# Editing a minibinder against a Corynebacterium helix-turn-helix protein

The target is a helix-turn-helix domain-containing protein from Corynebacterium.

Target sequence: MTRSTPSTLSTEQVADLLHVDPRTLTRARRVVVGDREIVAVQVGRLLRWPARPLREALGLGAGK

Starting binder: SKKARKLKRAIKEYRKMLKNIFKQRKAVRPEDFQYILDYFLEEVGKTLAKLKALGSVAEVSKAEAELEAGAKKFDEKAMDKTLKKLEKIAERQ

Predicted structure:
């Protein structure tokens, strides 16, 4: 089955989901949501955040 | 051609990105790192679609499968070797 859900999110997308200032995420390059630590990876000039663990920690992706 | 040279340059940049991604591997859970590699492959795939348009469909499609296999194994060396092949394919166009 082809994937329709993005594998990663941008820092702005994560900031929107968490209701935080994206500058905080850019400095820390990691975030704790619930009991899960999610670490961003620099890809070129962009930070990419693993999407699935973030969505799972927020209860957004239950049942994927 | 000019398009082929731009694509070769893009592939060379992907090799640098791949190296930097793998330098960060230990800080990231393996299952999360896989999503980063999937993103990398999505970006590379945009360039490879353009390379296929220049007439090297079979060779590029084979290299794509090699990249996917390498990403599942976290095999940086294999992935870089395949990107080198893609640079040469672009150079021949």
């Amino acid at each position: 089955m082809t994937r329709s859900t993005p594998s990663t999110l941008s820092t702005e997308q994560v900031a929107d989901l968490l209701h935080v200032d994206p500058r905080t995420l850019t400095r820390a390059r990691r975030v704790v949501v619930g009991d899960r630590e999610i670490v961003a990876v620099q890809v070129g000039r962009l930070l990419r955040w693993p999407a699935r663990p973030l969505r799972e920690a927020l209860g957004l992706g239950a049942g994927k | 051609s000019k398009k082929a040279r731009k694509l070769k340059r893009a592939i060379k940049e992907y090799r640098k990105m791949l190296k930097n991604i793998f330098k960060q591997r230990k800080a990231v859970r393996p299952e999360d790192f896989q999503y980063i590699l999937d993103y990398f492959l999505e970006e590379v795939g945009k360039t490879l679609a353009k390379l296929k348009a220049l007439g090297s469909v079979a060779e590029v499609s084979k290299a794509e499968a090699e990249l996917e296999a390498g990403a599942k194994k976290f095999d940086e060396k294999a992935m870089d070797k395949t990107l080198k092949k893609l640079e040469k394919i672009a150079e021949r166009q």

Nothing here is measured: all structures and effects on binding come from a structure prediction model.

## The target's strands and proline patch

True or false: would the binder edits Q24→L/R29→N/Y35→E boost affinity?

Prediction: False; computed affinity falls sharply. In the template, meaning the best design so far, Q24 on helix 1 hydrogen-bonds to the backbone of target Q42. Binder loop residue R29 sits against the like-charged target R36, and Y35 on helix 2 rests on target S7, P50, R52 and P53. The mutant cannot be placed reliably, so the starting design remains the template.

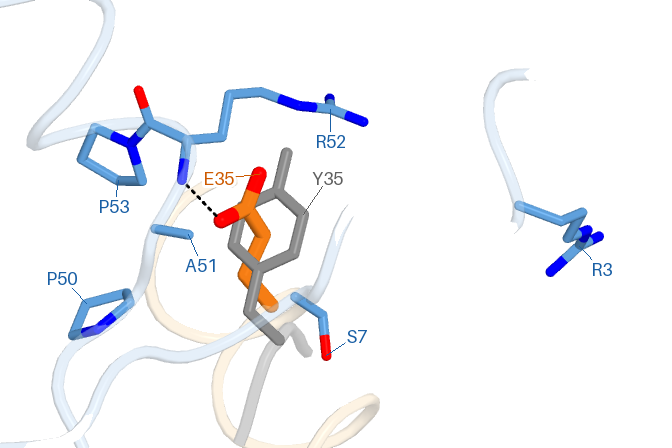
Y35→E near target S7, P50, R52 and P53, with the old side chain gray, the new one orange and target residues blue. Here and below, any dashes link polar atoms that lie close in one sampled model; only those that persist from model to model count as bonds in the text.

I'm worried Q24→W/Y35→N/Y39→W might wreck binding. Should I be?

Prediction: Yes, binding is expected to be far worse. Binder Y39, on helix 2, normally lies against target T8, V43 and R48. Two bulky tryptophans may crowd the target's strands, but without a dependable docked structure that is a guess.

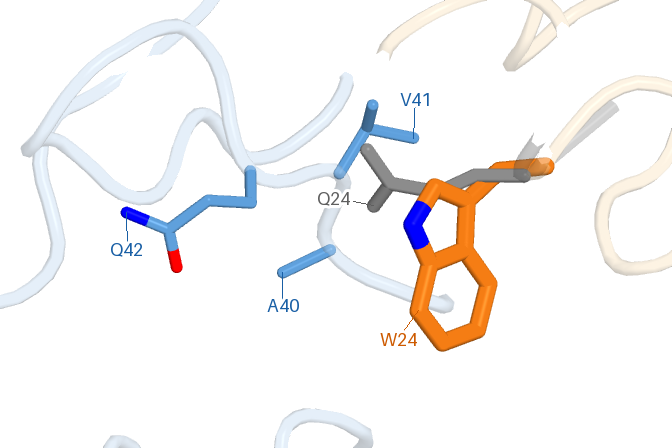
Q24→W laid onto the template's pose, beside target A40, V41 and Q42.

True or false: would Q24→V/E31→R/Y35→L outperform the template?

Prediction: False, it would underperform badly, with no clear binding position. Valine cannot make the side-chain hydrogen bond of binder Q24. E31 on helix 2 only grazes target R36, though an arginine there could repel it. The three effects cannot be separated here.

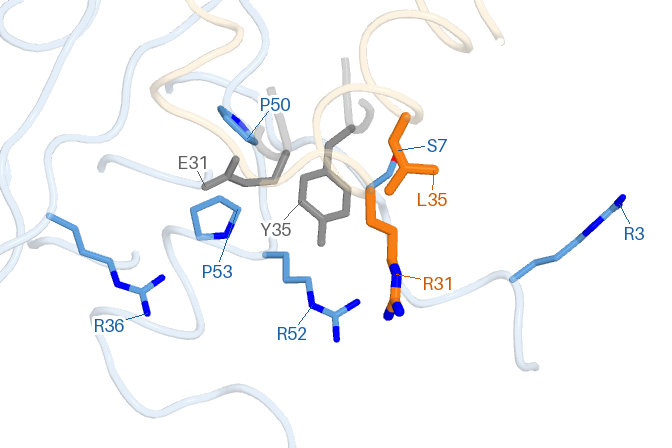
Y35→L and E31→R with target S7, R36, P50, R52 and P53.

Is D32→E/D38→Y/E42→R, all on helix 2, likely to harm binding?

Prediction: Yes, likely very harmful. Binder E32 still touches target P50 and P53 but lacks the aspartate's salt bridge to target R36. Binder positions 38 and 42 lose their faint contact with target S7, and Y35 loses its backbone hydrogen bond to that serine. New contacts with target V41 and V43 do not compensate. Removing acids may suit this arginine-rich surface poorly.

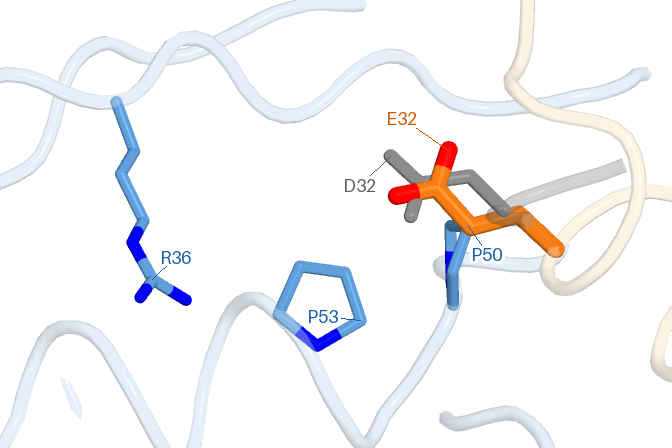
D32→E beside target R36, P50 and P53.

Does Q24→Y/A27→L raise, lower or preserve binding?

Prediction: It lowers modelled binding greatly, leaving the binder's placement uncertain. In the template's helix 1, Q24 fits against target V41 and Q42, while A27 just brushes target V39. Both replacements are larger and may hold the helix away from the strand.

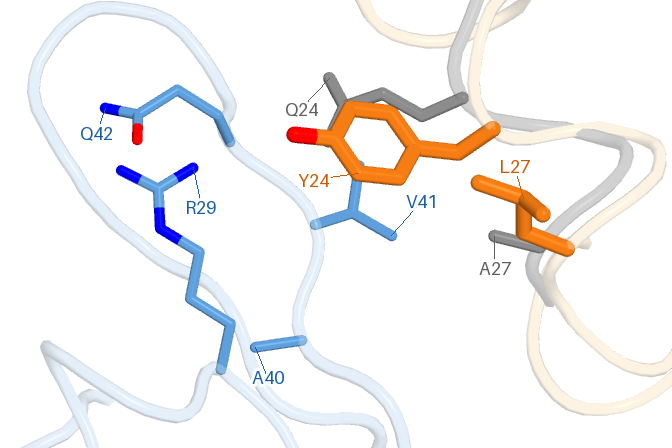
Q24→Y and A27→L near target R29, A40, V41 and Q42.

Q24→T/R29→D/D32→Y: keep or toss, binding-wise?

Prediction: Toss; computed binding is far worse, and no convincing complex forms. An acid at binder position 29 could attract target R36, but this mutant also removes the acid already paired with it, D32, and shortens the hydrogen-bonding side chain at 24.

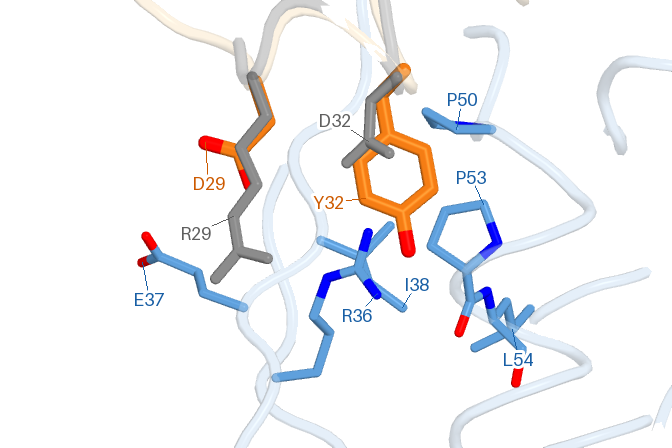
D32→Y and R29→D overlaid on the template's pose, near target R36, P50 and P53.

## The interface rim and centre

True or false: would M17→Q/E42→D/A63→L boost affinity?

Prediction: True, predicted affinity goes up, and this becomes the template. On helix 1, M17 touched target G44, whereas Q17 also reaches target V43. Binder D42 trades a glancing contact with target S7 for a salt bridge to target R3. Position 63 on helix 3 stays off the interface, and binder Y35 slips off target P50. The new contacts may explain the gain, but no edit is isolated.

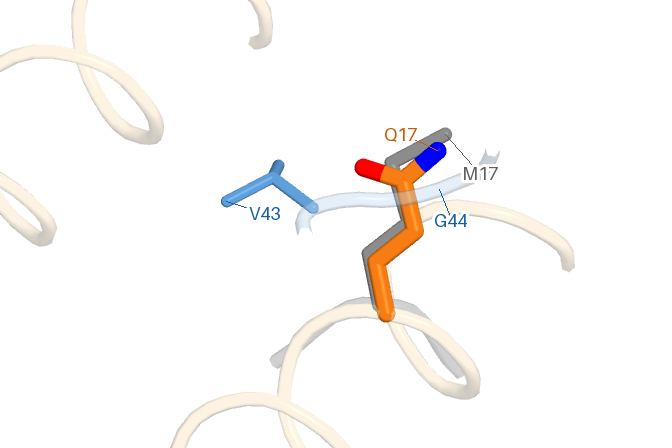
M17→Q beside target V43 and G44.

I'm worried Q24→Y alone might wreck binding. Should I be?

Prediction: Yes, binding is predicted to worsen severely. This one edit is enough to leave the binder without a settled position. Glutamine's slim amide can hydrogen-bond to the backbone of target Q42, a geometry that a tyrosine ring probably cannot reproduce.

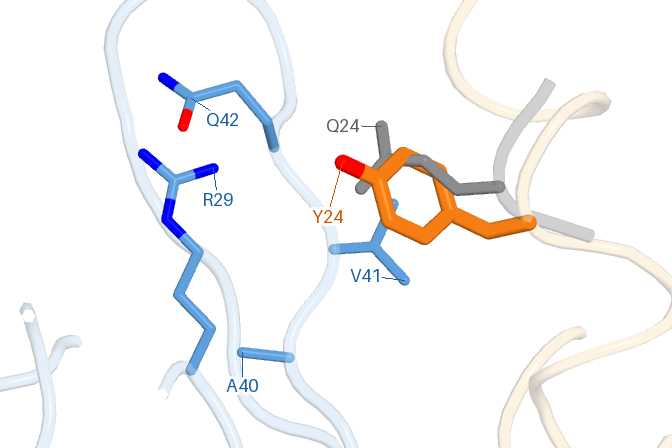
Q24→Y with target R29, A40, V41 and Q42.

True or false: would Q17→N/D32→F/I36→W outperform the template?

Prediction: False, it would fall far short, with no trustworthy docking. Binder I36, on helix 2, nestles among target V41, R48 and P50, where tryptophan may not fit. The mutant also shortens residue 17 and swaps the charge at 32 for a ring, so the cause is unresolved.

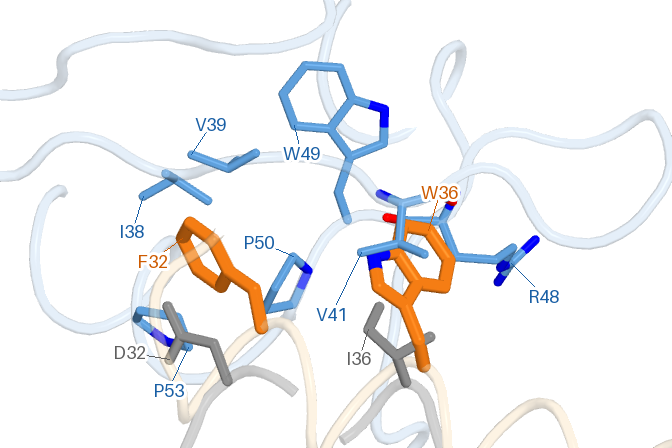
I36→W and D32→F laid onto the template's pose, near target V41, R48, P50 and P53.

Is V60→I likely to harm binding?

Prediction: No, likely neutral. This position on binder helix 3 makes no lasting contact with the target as either residue, and the extra carbon seems tolerated. The template keeps valine.

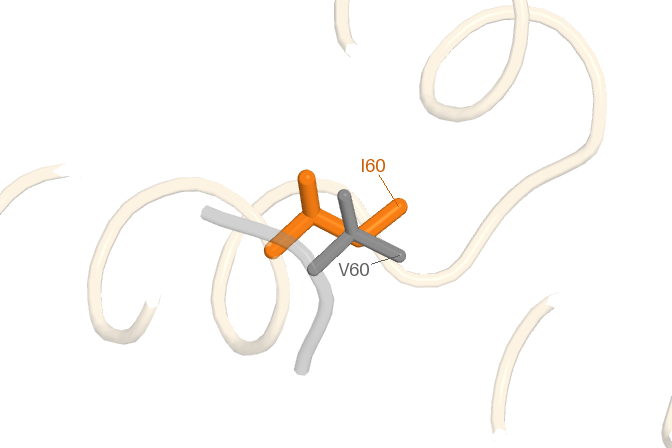
V60→I, with no target residue close enough to draw.

Does Q17→M/D32→L raise, lower or preserve binding?

Prediction: It lowers expected binding sharply, and the complex becomes uncertain. Methionine at binder position 17 docked in the starting design, so suspicion falls on L32. Leucine is branched like aspartate but has no charge to offer target R36.

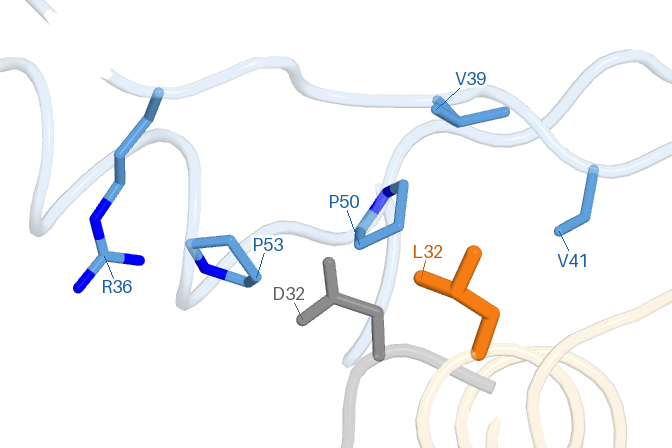
D32→L among target R36, V39, V41, P50 and P53.

Y39→I: keep or toss, binding-wise?

Prediction: Toss; modelled binding worsens greatly, and no reliable arrangement emerges. The binder's tyrosine spans target T8, V43 and R48. Isoleucine is hydrophobic but shorter, and probably cannot replace a flat ring that suits both valine and arginine neighbours.

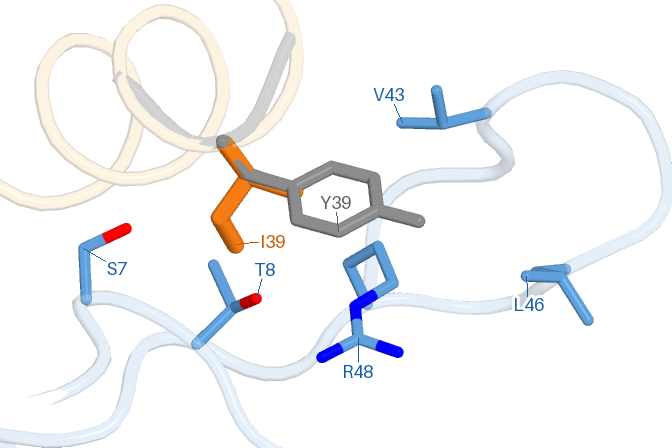
Y39→I overlaid on the template's pose, near target T8, V43 and R48.

## Helix 1 and the scaffold behind the interface

True or false: would Q24→L/D75→S/E91→D boost affinity?

Prediction: False; computed affinity drops steeply, and the binder has no definite placement. Binder D75, in a loop, and E91, on helix 4, have no stable target contacts in the template. The likelier cause is L24, which is close to glutamine in size but lacks the amide that bonds to target Q42.

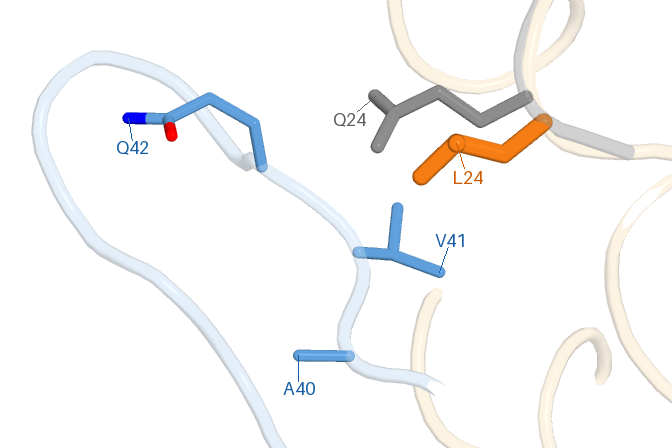
Q24→L laid onto the template's pose, beside target A40, V41 and Q42.

I'm worried R25→A/F74→A might wreck binding. Should I be?

Prediction: No, it is expected to enhance it, and both alanines join the template. Neither binder position, 25 on helix 1 or 74 in a loop, holds onto the target before or after. Binder Y35 does regain target P50, perhaps through a small shift in the fold, but direct contacts at the edited sites do not explain the gain.

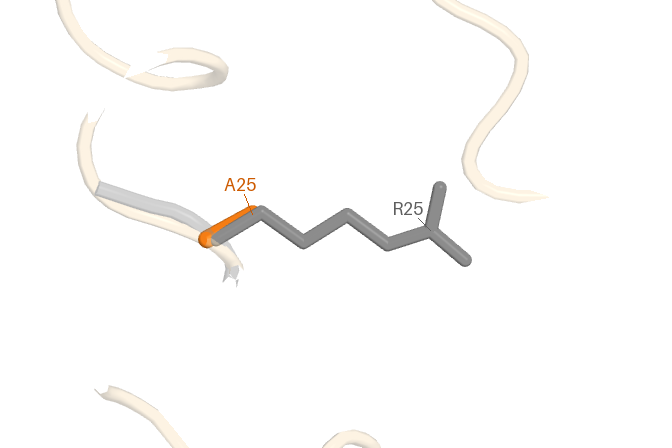
R25→A, with no target residue near enough to show.

## Helix 2 and the target's N-terminal loop

True or false: would Y35→L outperform the template?

Prediction: True, it would, and it is carried forward. Binder L35 keeps the backbone hydrogen bond to target S7 and still lies against target S7, P50 and R52, giving up only P53. A compact hydrophobic side chain may sit more comfortably here, though no new contact shows why. The same edit appeared in Q24→V/E31→R/Y35→L, suggesting that its companions, or the older template, caused that loss.

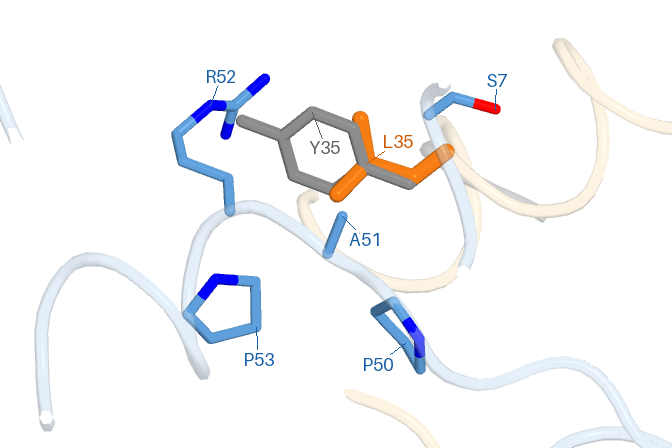
Y35→L beside target S7, P50, R52 and P53.

Is D42→E likely to harm binding?

Prediction: No, likely neutral, and the template keeps D42. The longer glutamate loses the salt bridge to target R3 at no clear cost. That bridge therefore seems dispensable here, a reason not to credit it alone for the gain from M17→Q/E42→D/A63→L.

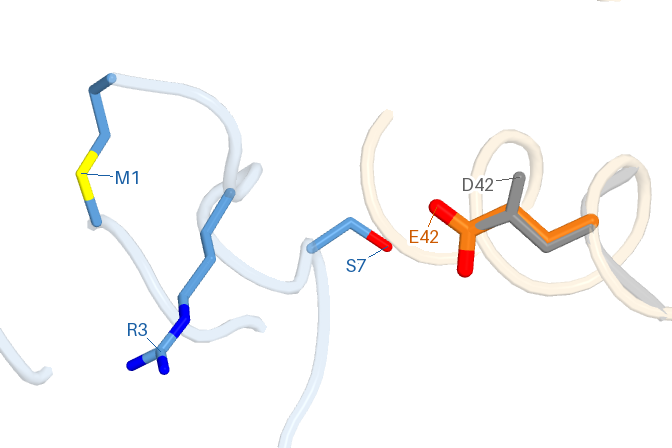
D42→E near target M1, R3 and S7.

## The whole interface

The best design carries M17→Q/R25→A/Y35→L/E42→D/A63→L/F74→A. It is predicted to bind far better than the start, with a confidently modelled interface.

Final binder: SKKARKLKRAIKEYRKQLKNIFKQAKAVRPEDFQLILDYFLDEVGKTLAKLKALGSVAEVSKLEAELEAGAKKADEKAMDKTLKKLEKIAERQ

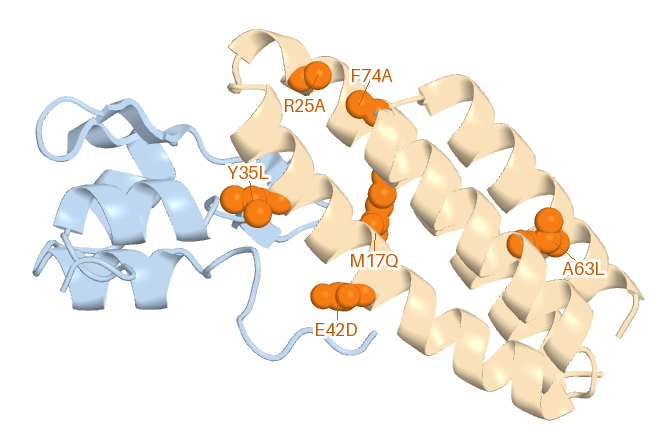
The final complex, with the target pale blue, the binder pale orange and side chains that differ from the start as orange spheres.

Along helix 1, the predictions favor glutamine at 24, hydrogen-bonded to the backbone of target Q42. Every mutant replacing it fares far worse, although only tyrosine is tested alone. Nearby, binder Q17 touches target G44, and the hydrophobic I21 and V28, never edited, cover target V43 and V39 respectively.

On helix 2, they favor leucine over tyrosine at 35 and tyrosine over isoleucine at 39, with I36 tucked against target V41, R48 and P50. Aspartate looks safest at 32, though it is only ever changed alongside other residues, and in the final model it touches target P50 and P53 without the salt bridge to R36. Binder D38 and D42 both pair with target R3, but glutamate serves about as well at 42.

The predictions argue against losing the amide at binder position 24 or the ring at 39. More tentatively, they disfavor hydrophobic residues at 32, extra bulk at 36, and replacing helix 2's acids with arginine opposite a target already rich in it.